# Fitting a minibinder to the methionine and aromatic rings of CowN

A methionine sits on one of CowN's helices, offering a flexible, greasy side chain with a tyrosine right beside it. The same face of the protein carries further aromatic rings and a pair of arginines. This target, the N(2)-fixation sustaining protein CowN from Alphaproteobacteria, is paired here with an 84-residue minibinder.

Target sequence: MDDAGGTPEADRYVSFRNIDCDGMAARLLPLALEHLAARGRLDNPFWARFAARAGAVAAHGAGGGDALYLVCSHVMYLAEVFEDPGGEAGRALLEAIEMQCC

Starting binder: HKSPEEFFEEMMEALKNGDYEKLEELIEEMADNEEYMEYLKEQMIEHLNEEKAEMFMKNTKGNLEAFKDHVEDFALWLLEKKAQ

Predicted complex (target, then binder):
């Protein structure tokens, strides 16, 4: 009555950590909007359009790549947003998205 | 036959006037014209940097809808930057 079916799953599960690009992008959008709002940049029609698109993504959820598309298409502009003091977490997340997901 | 500079300014004027049908027609024409595409890249290098301009060109290659979205975003960003 020996149980020959050991527990083989431990090593396989360690190797299956994955990068959640949609989740990372969904996290970045609120940070960007918070930073833009705090600096009064939402009056700018460019950033107002971005904010409206980010809001639409939040209403539909992060799935389907909509958040990722929006972040990747705005990396060059968002980099400037996070250059100010206090933007270090947003900049680090943006760089991770750019390097791993765009 | 418009120069790249005249073409780009016509695109910016369409955006300024809110004429999005004209804007998208011009952007589609730009996508098929190497001279206009090179001028667009020069504008991105001038106002952003070479690395970002190269990323733009790479990320929109072969995808007209993405190209239009990105050009509209860049054009609006540039229009607002110049209005400061």

Every structure here is a prediction, and every verdict on binding is computed from those structures, not measured.

The methionine is the target's Met76, and the binder initially meets it with Leu48 and Lys52. Most other contacts come from the binder's fifth helix. Its Asp69 and His70 meet the target's Tyr69 and Ser73, its Glu72 and Asp73 face the arginines Arg49 and Arg53, and its Leu76, Trp77 and Glu80 lie around the target's Pro45 and Phe46.

Each step makes one edit to the incumbent, the best design so far, and is judged against it. Edited residues always belong to the binder.

## The Met76 side and the scaffold behind it

Step 1 is Leu48→Trp, on the binder's third helix, where the leucine rests against the target's Met76. With tryptophan in place, the binder is predicted to bind much as before, so the edit is not kept. The indole reaches the target's Tyr77 as well as Met76. Elsewhere, binder Asp69 gains a backbone hydrogen bond to target Arg49 and binder Asp73 meets target Phe46, while binder Leu76 slips off Arg49. The gains and the rearrangement may simply cancel.

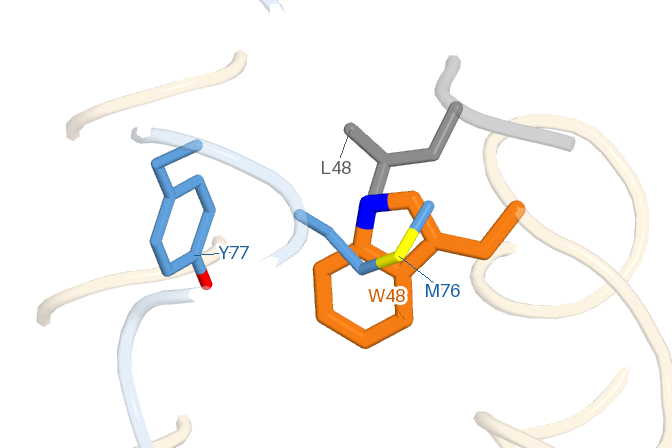
Leu48→Trp beside the target's Met76 and Tyr77, with the old side chain in gray, the new one in orange and target residues in blue. Only one of the repeated predictions is pictured each time, with dashes for its possible hydrogen bonds; some don't hold up in repeat predictions, and the text doesn't count them.

Step 2, Lys52→Ile, changes a fourth-helix residue that lies along the target's Met76 and forms a salt bridge with its Glu98. For this variant, we'd expect weaker binding than the incumbent's. The model cannot place it on the target with confidence. Lysine probably suits the spot because it pairs a greasy stalk with a charged tip, and isoleucine offers only the grease.

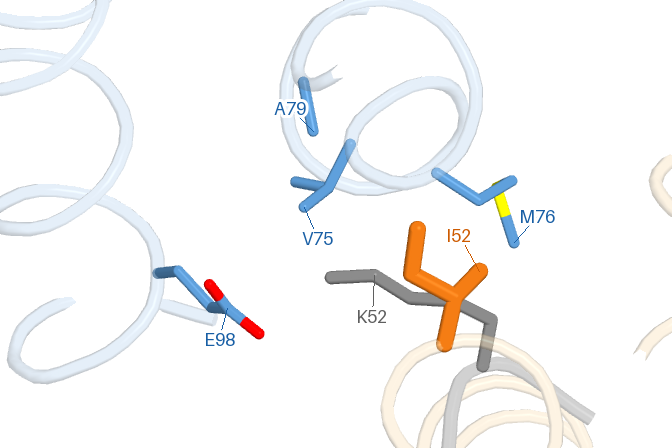
Lys52→Ile with the target's Val75, Met76, Ala79 and Glu98.

Step 3, Ile27→Val, trims a second-helix residue that has no steady contact with CowN. For predicted binding, the edit is neutral. Valine stays clear of the target too, and the fold apparently tolerates one less carbon here.

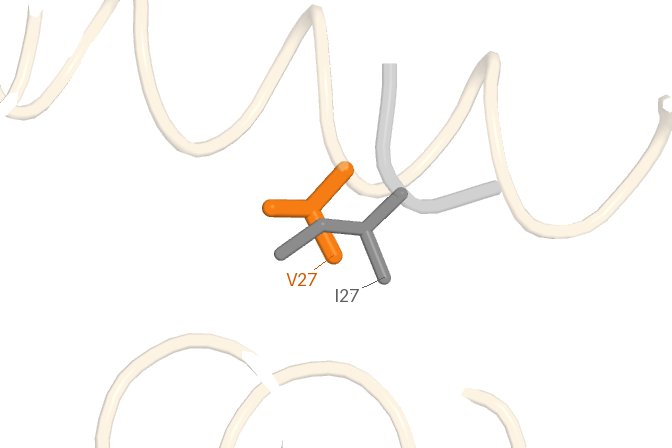
Ile27→Val, with no target residue near enough to draw.

Step 4, Leu48→Pro, returns to the leucine on the target's Met76. Following this edit, predicted binding falls sharply, and no reliable docked arrangement emerges. Proline lacks the backbone NH that a helix uses for hydrogen bonding, so it may distort the third helix as well as giving up leucine's reach.

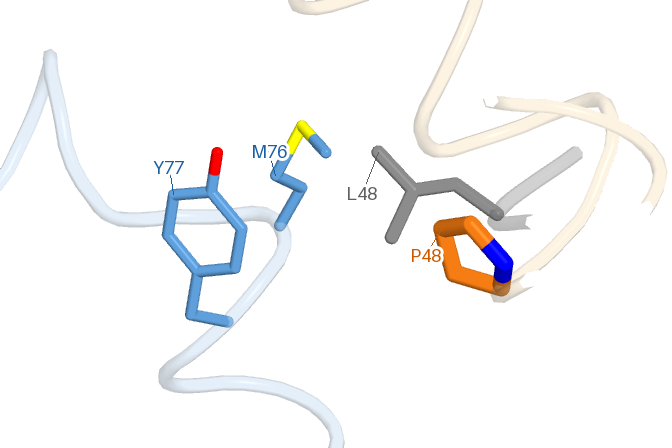
Leu48→Pro near the target's Met76 and Tyr77.

## Around Phe46 and Tyr77

In step 5, Trp77→Phe shrinks the binder ring that contacts the target's Phe46 and Tyr77. This variant is computed to bind far less tightly than the incumbent, and its position on CowN is uncertain. A likely reason is that the broad indole covers these two target rings better than a phenyl group can.

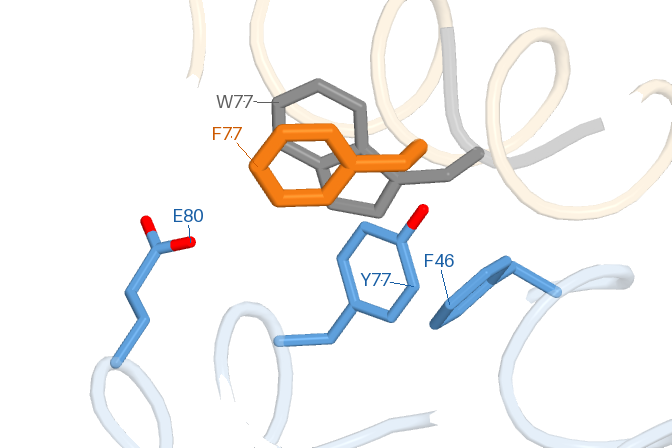
Trp77→Phe among the target's Phe46, Tyr77 and Glu80.

Step 6 is Glu80→Asp, near the end of the binder's fifth helix, where glutamate leans on the target's Asn44 and Pro45. Once aspartate is installed, the binder is predicted to hold on much more loosely, with no trustworthy complex to inspect. The charge is unchanged, but aspartate carries it closer to the backbone, possibly crowding it against the nonpolar Pro45. Aspartate is also a poorer helix former.

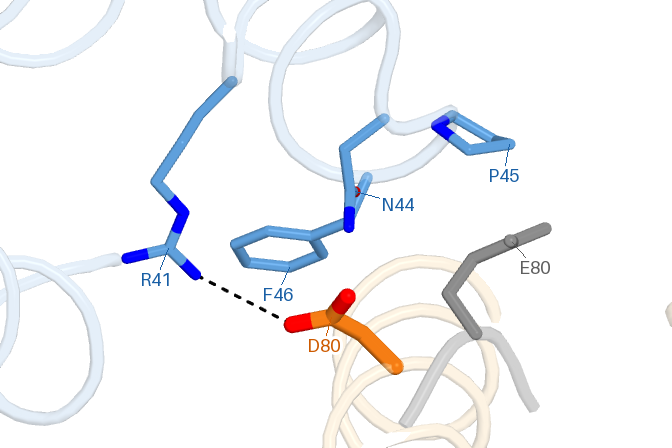
Glu80→Asp with the target's Arg41, Asn44, Pro45 and Phe46.

## From Met76 out to Glu98

Step 7, Leu48→Asp, puts an acid where the leucine touches the target's Met76. We'd expect binding far weaker than the incumbent's, and the prediction settles on no convincing placement. A carboxylate pressed against methionine would have to shed water with no opposite charge to compensate, which suggests that this position needs a nonpolar side chain.

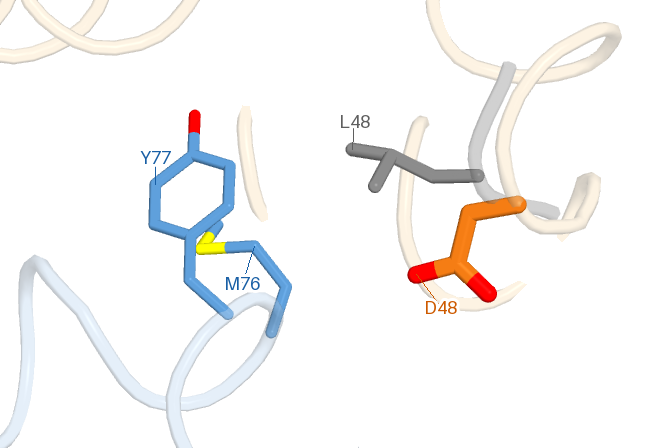
Leu48→Asp, laid onto the earlier design's pose, beside the target's Met76 and Tyr77.

Step 8, Met55→His, alters a fourth-helix residue that only grazes the target's Glu98. The modelled effect on binding is neutral. Histidine brushes the target's Cys102 instead, and trading one glancing contact for another seems to matter little.

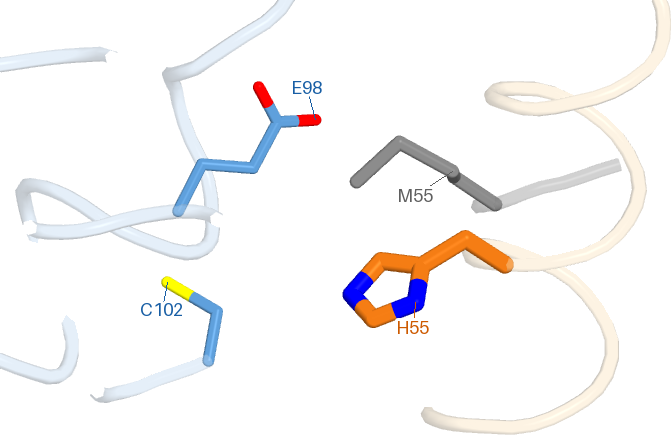
Met55→His near the target's Glu98 and Cys102.

## Along the binder's fifth helix

Step 9, Leu76→Ala, cuts back the binder leucine that sits against the target's Pro45, Phe46 and Arg49. After the edit, predicted binding is reduced. Alanine keeps only a faint touch on Phe46, and binder Glu72 loses its salt bridge to Arg49. Binder Phe74 settles onto the target's Tyr77, but that is evidently not enough. Leucine's bulk probably fills this patch and helps steady the arginine.

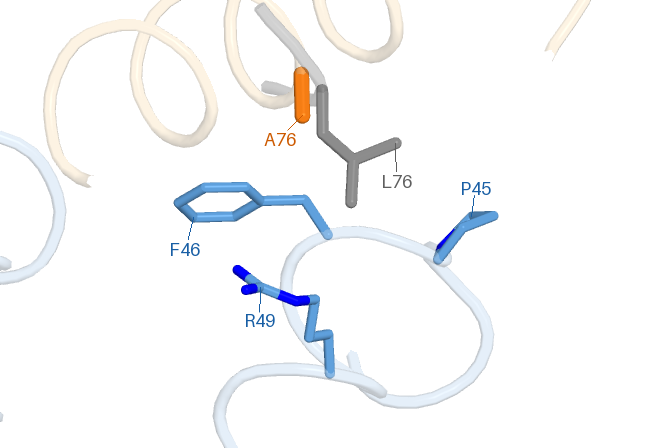
Leu76→Ala facing the target's Pro45, Phe46 and Arg49.

Step 10, Ala75→Val, enlarges the neighbouring residue, which makes no lasting contact with the target. The variant is predicted to bind about as tightly as the incumbent. Valine also stays out of the interface, so the added bulk presumably has nothing on CowN to act on.

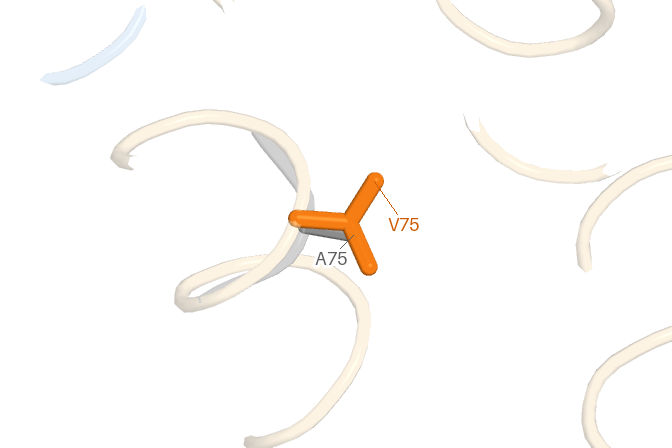
Ala75→Val, with no target residue within drawing distance.

Step 11, Phe74→Met, replaces a binder ring that just skims the target's Tyr77. With methionine there, modelled binding is much looser and the docking becomes unreliable. Such a light contact does not explain so large a loss. The ring may brace the binder's own fold or its neighbours at the interface, a job that a flexible chain could do poorly.

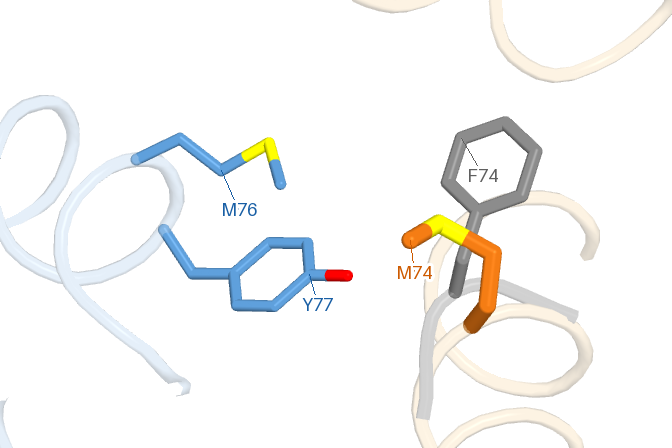
Phe74→Met close to the target's Met76 and Tyr77.

Step 12, Glu80→Pro, revisits the glutamate lying on the target's Asn44 and Pro45. We'd expect binding on par with the incumbent's, which remains the starting design. Proline retains only a slight contact with Asn44, and may be tolerated because little helix lies beyond it. Since it is both short and uncharged, aspartate's poor showing more likely reflects a badly placed charge than a loss of reach.

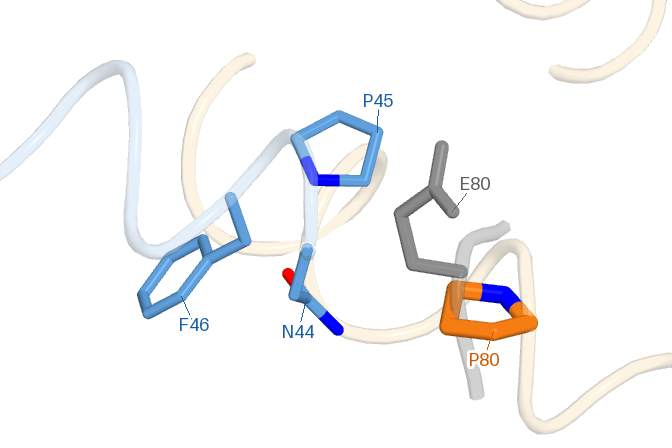
Glu80→Pro beside the target's Asn44, Pro45 and Phe46.

## The target's tyrosines

Step 13, Ala66→Lys, lengthens a fifth-helix residue that scarcely reaches the target's Tyr69. For binding to CowN, the edit is predicted to be beneficial, and this variant becomes the incumbent. Lysine now lies against the tyrosine. Its methylene groups can cover an aromatic ring while the charged end stays in water, which plausibly accounts for the gain.

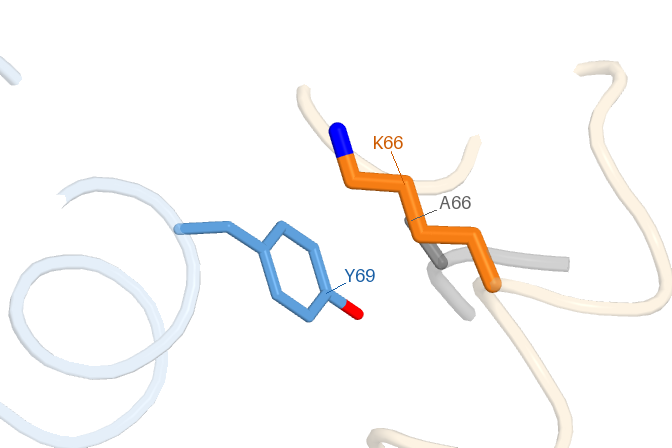
Ala66→Lys next to the target's Tyr69.

Step 14 adds Leu48→Phe to that design, again replacing the leucine on the target's Met76. Following this edit, computed binding is enhanced, and Phe48 is carried forward with Lys66. The ring contacts both Met76 and the target's Tyr77, and aromatic rings generally pair well with methionine sulfur and with each other.

Tryptophan reached the same residues without a benefit, so contact alone is not the explanation. Phenylalanine may fit with less disturbance, although tryptophan was tried before Lys66 was present and the comparison is imperfect.

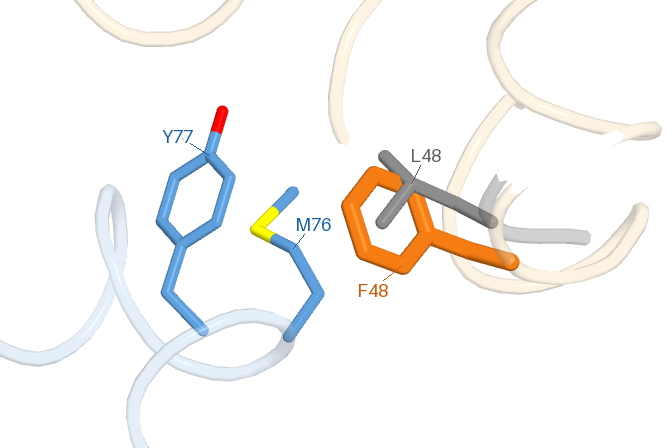
Leu48→Phe against the target's Met76 and Tyr77.

## Between Pro45 and Tyr69

Step 15, Glu80→Met, removes the charge from the binder residue resting on the target's Asn44 and Pro45. The variant is predicted to bind about as tightly as the incumbent, so glutamate stays. Methionine keeps the same contacts, a further sign that the acid group is dispensable here.

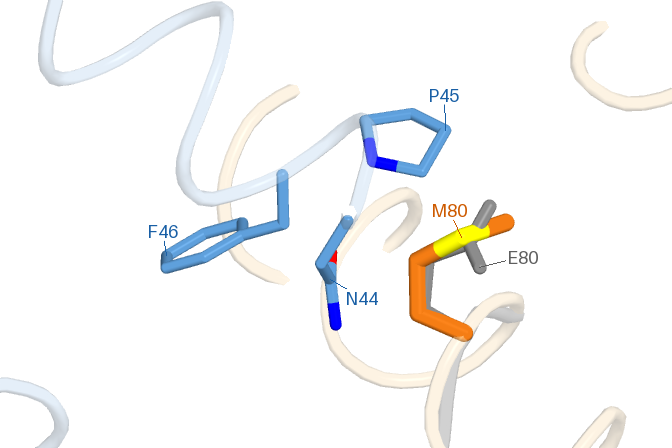
Glu80→Met with the target's Asn44, Pro45 and Phe46.

Step 16 tries Trp77→Phe on the design carrying Phe48 and Lys66, where tryptophan still touches the target's Phe46 and Tyr77. Once the swap is made, the binder is expected to bind more loosely, though the drop is smaller than in step 5. This time the complex can be read: phenylalanine reaches both target rings, while binder His70 loses a hydrogen bond that it makes to target Tyr69 in the incumbent. The smaller ring probably covers less surface, and the retained edits may cushion the loss.

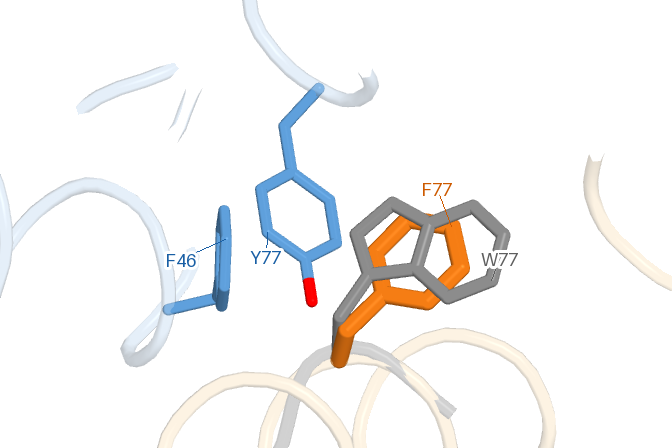
Trp77→Phe by the target's Phe46 and Tyr77.

Step 17, Lys66→Arg, exchanges the side chain lying on the target's Tyr69 for another long, basic one. We'd expect this variant to match the incumbent in binding, and lysine is retained. Arginine rests on the same ring, suggesting that the reach and positive charge they share matter more than the shape of the tip.

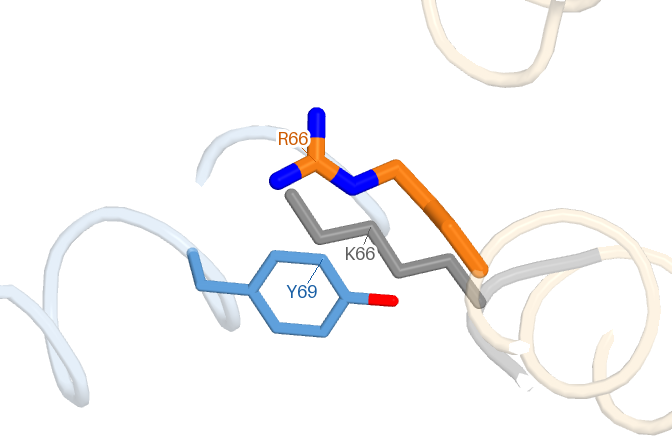
Lys66→Arg alongside the target's Tyr69.

## Met76 and the Asn44 edge

Step 18, Met44→Val, changes a third-helix residue that makes only marginal contact with the target's Met76. The edit is predicted to benefit binding, and it joins Phe48 and Lys66 in a new incumbent. Although smaller, valine makes a firmer contact with Met76, and binder Phe56 now closes on that methionine too. The compact side chain may let the surrounding helices settle closer. The hydrogen bond from binder His70 to target Tyr69 disappears here as well, so its loss alone is unlikely to explain step 16.

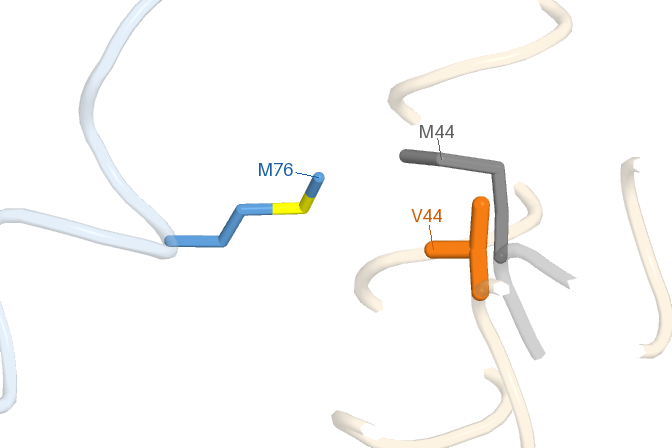
Met44→Val beside the target's Met76.

Step 19 applies Glu80→Met to this incumbent, whose glutamate still meets the target's Asn44 and Pro45. After the edit, predicted binding is essentially unaltered, and the edit is not kept. Methionine again reproduces those contacts, and its extra hydrophobicity seems to buy nothing at this edge.

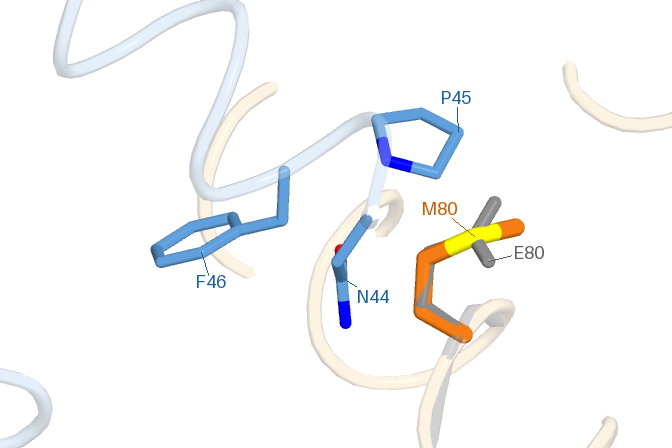
Glu80→Met near the target's Asn44, Pro45 and Phe46.

## What CowN wants from a binder

The best design overall comes from step 18 and carries Met44→Val + Leu48→Phe + Ala66→Lys. It is predicted to bind far better than the starting design, with a confidently modelled interface.

Final binder: HKSPEEFFEEMMEALKNGDYEKLEELIEEMADNEEYMEYLKEQVIEHFNEEKAEMFMKNTKGNLEKFKDHVEDFALWLLEKKAQ

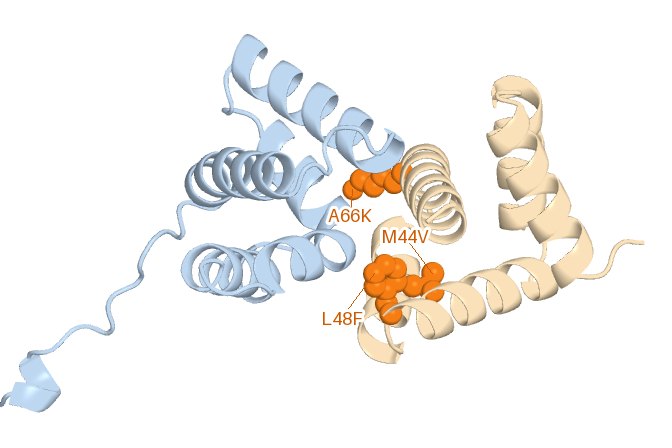
The whole final complex, with the target in pale blue, the binder in pale orange and the side chains that differ from the start as orange spheres.

The predictions favor a close nonpolar wrap around the target's Met76. The binder supplies it with a compact valine at 44, a phenylalanine at 48 that extends to target Tyr77, the ring of Phe56, and Lys52, whose tip pairs with target Glu98. On the target's Tyr69, they favor a long basic side chain from binder position 66, either lysine or arginine.

Further along the fifth helix, the models prefer to keep binder Phe74, a full-sized Leu76 on the target's Pro45 and Phe46, and Trp77 across the target's Phe46 and Tyr77. The binder's acidic Asp69, Glu72 and Asp73 form salt bridges in the patch made by target Arg49 and Arg53, though no edit tests their importance. Binder positions 27, 55 and 75 accept the substitutions tried, and 80 accepts methionine or proline.

The choices the predictions disfavor are proline or aspartate at binder position 48, isoleucine in place of the charged Lys52, methionine for the ring at 74, smaller side chains at 76 and 77, and aspartate at 80.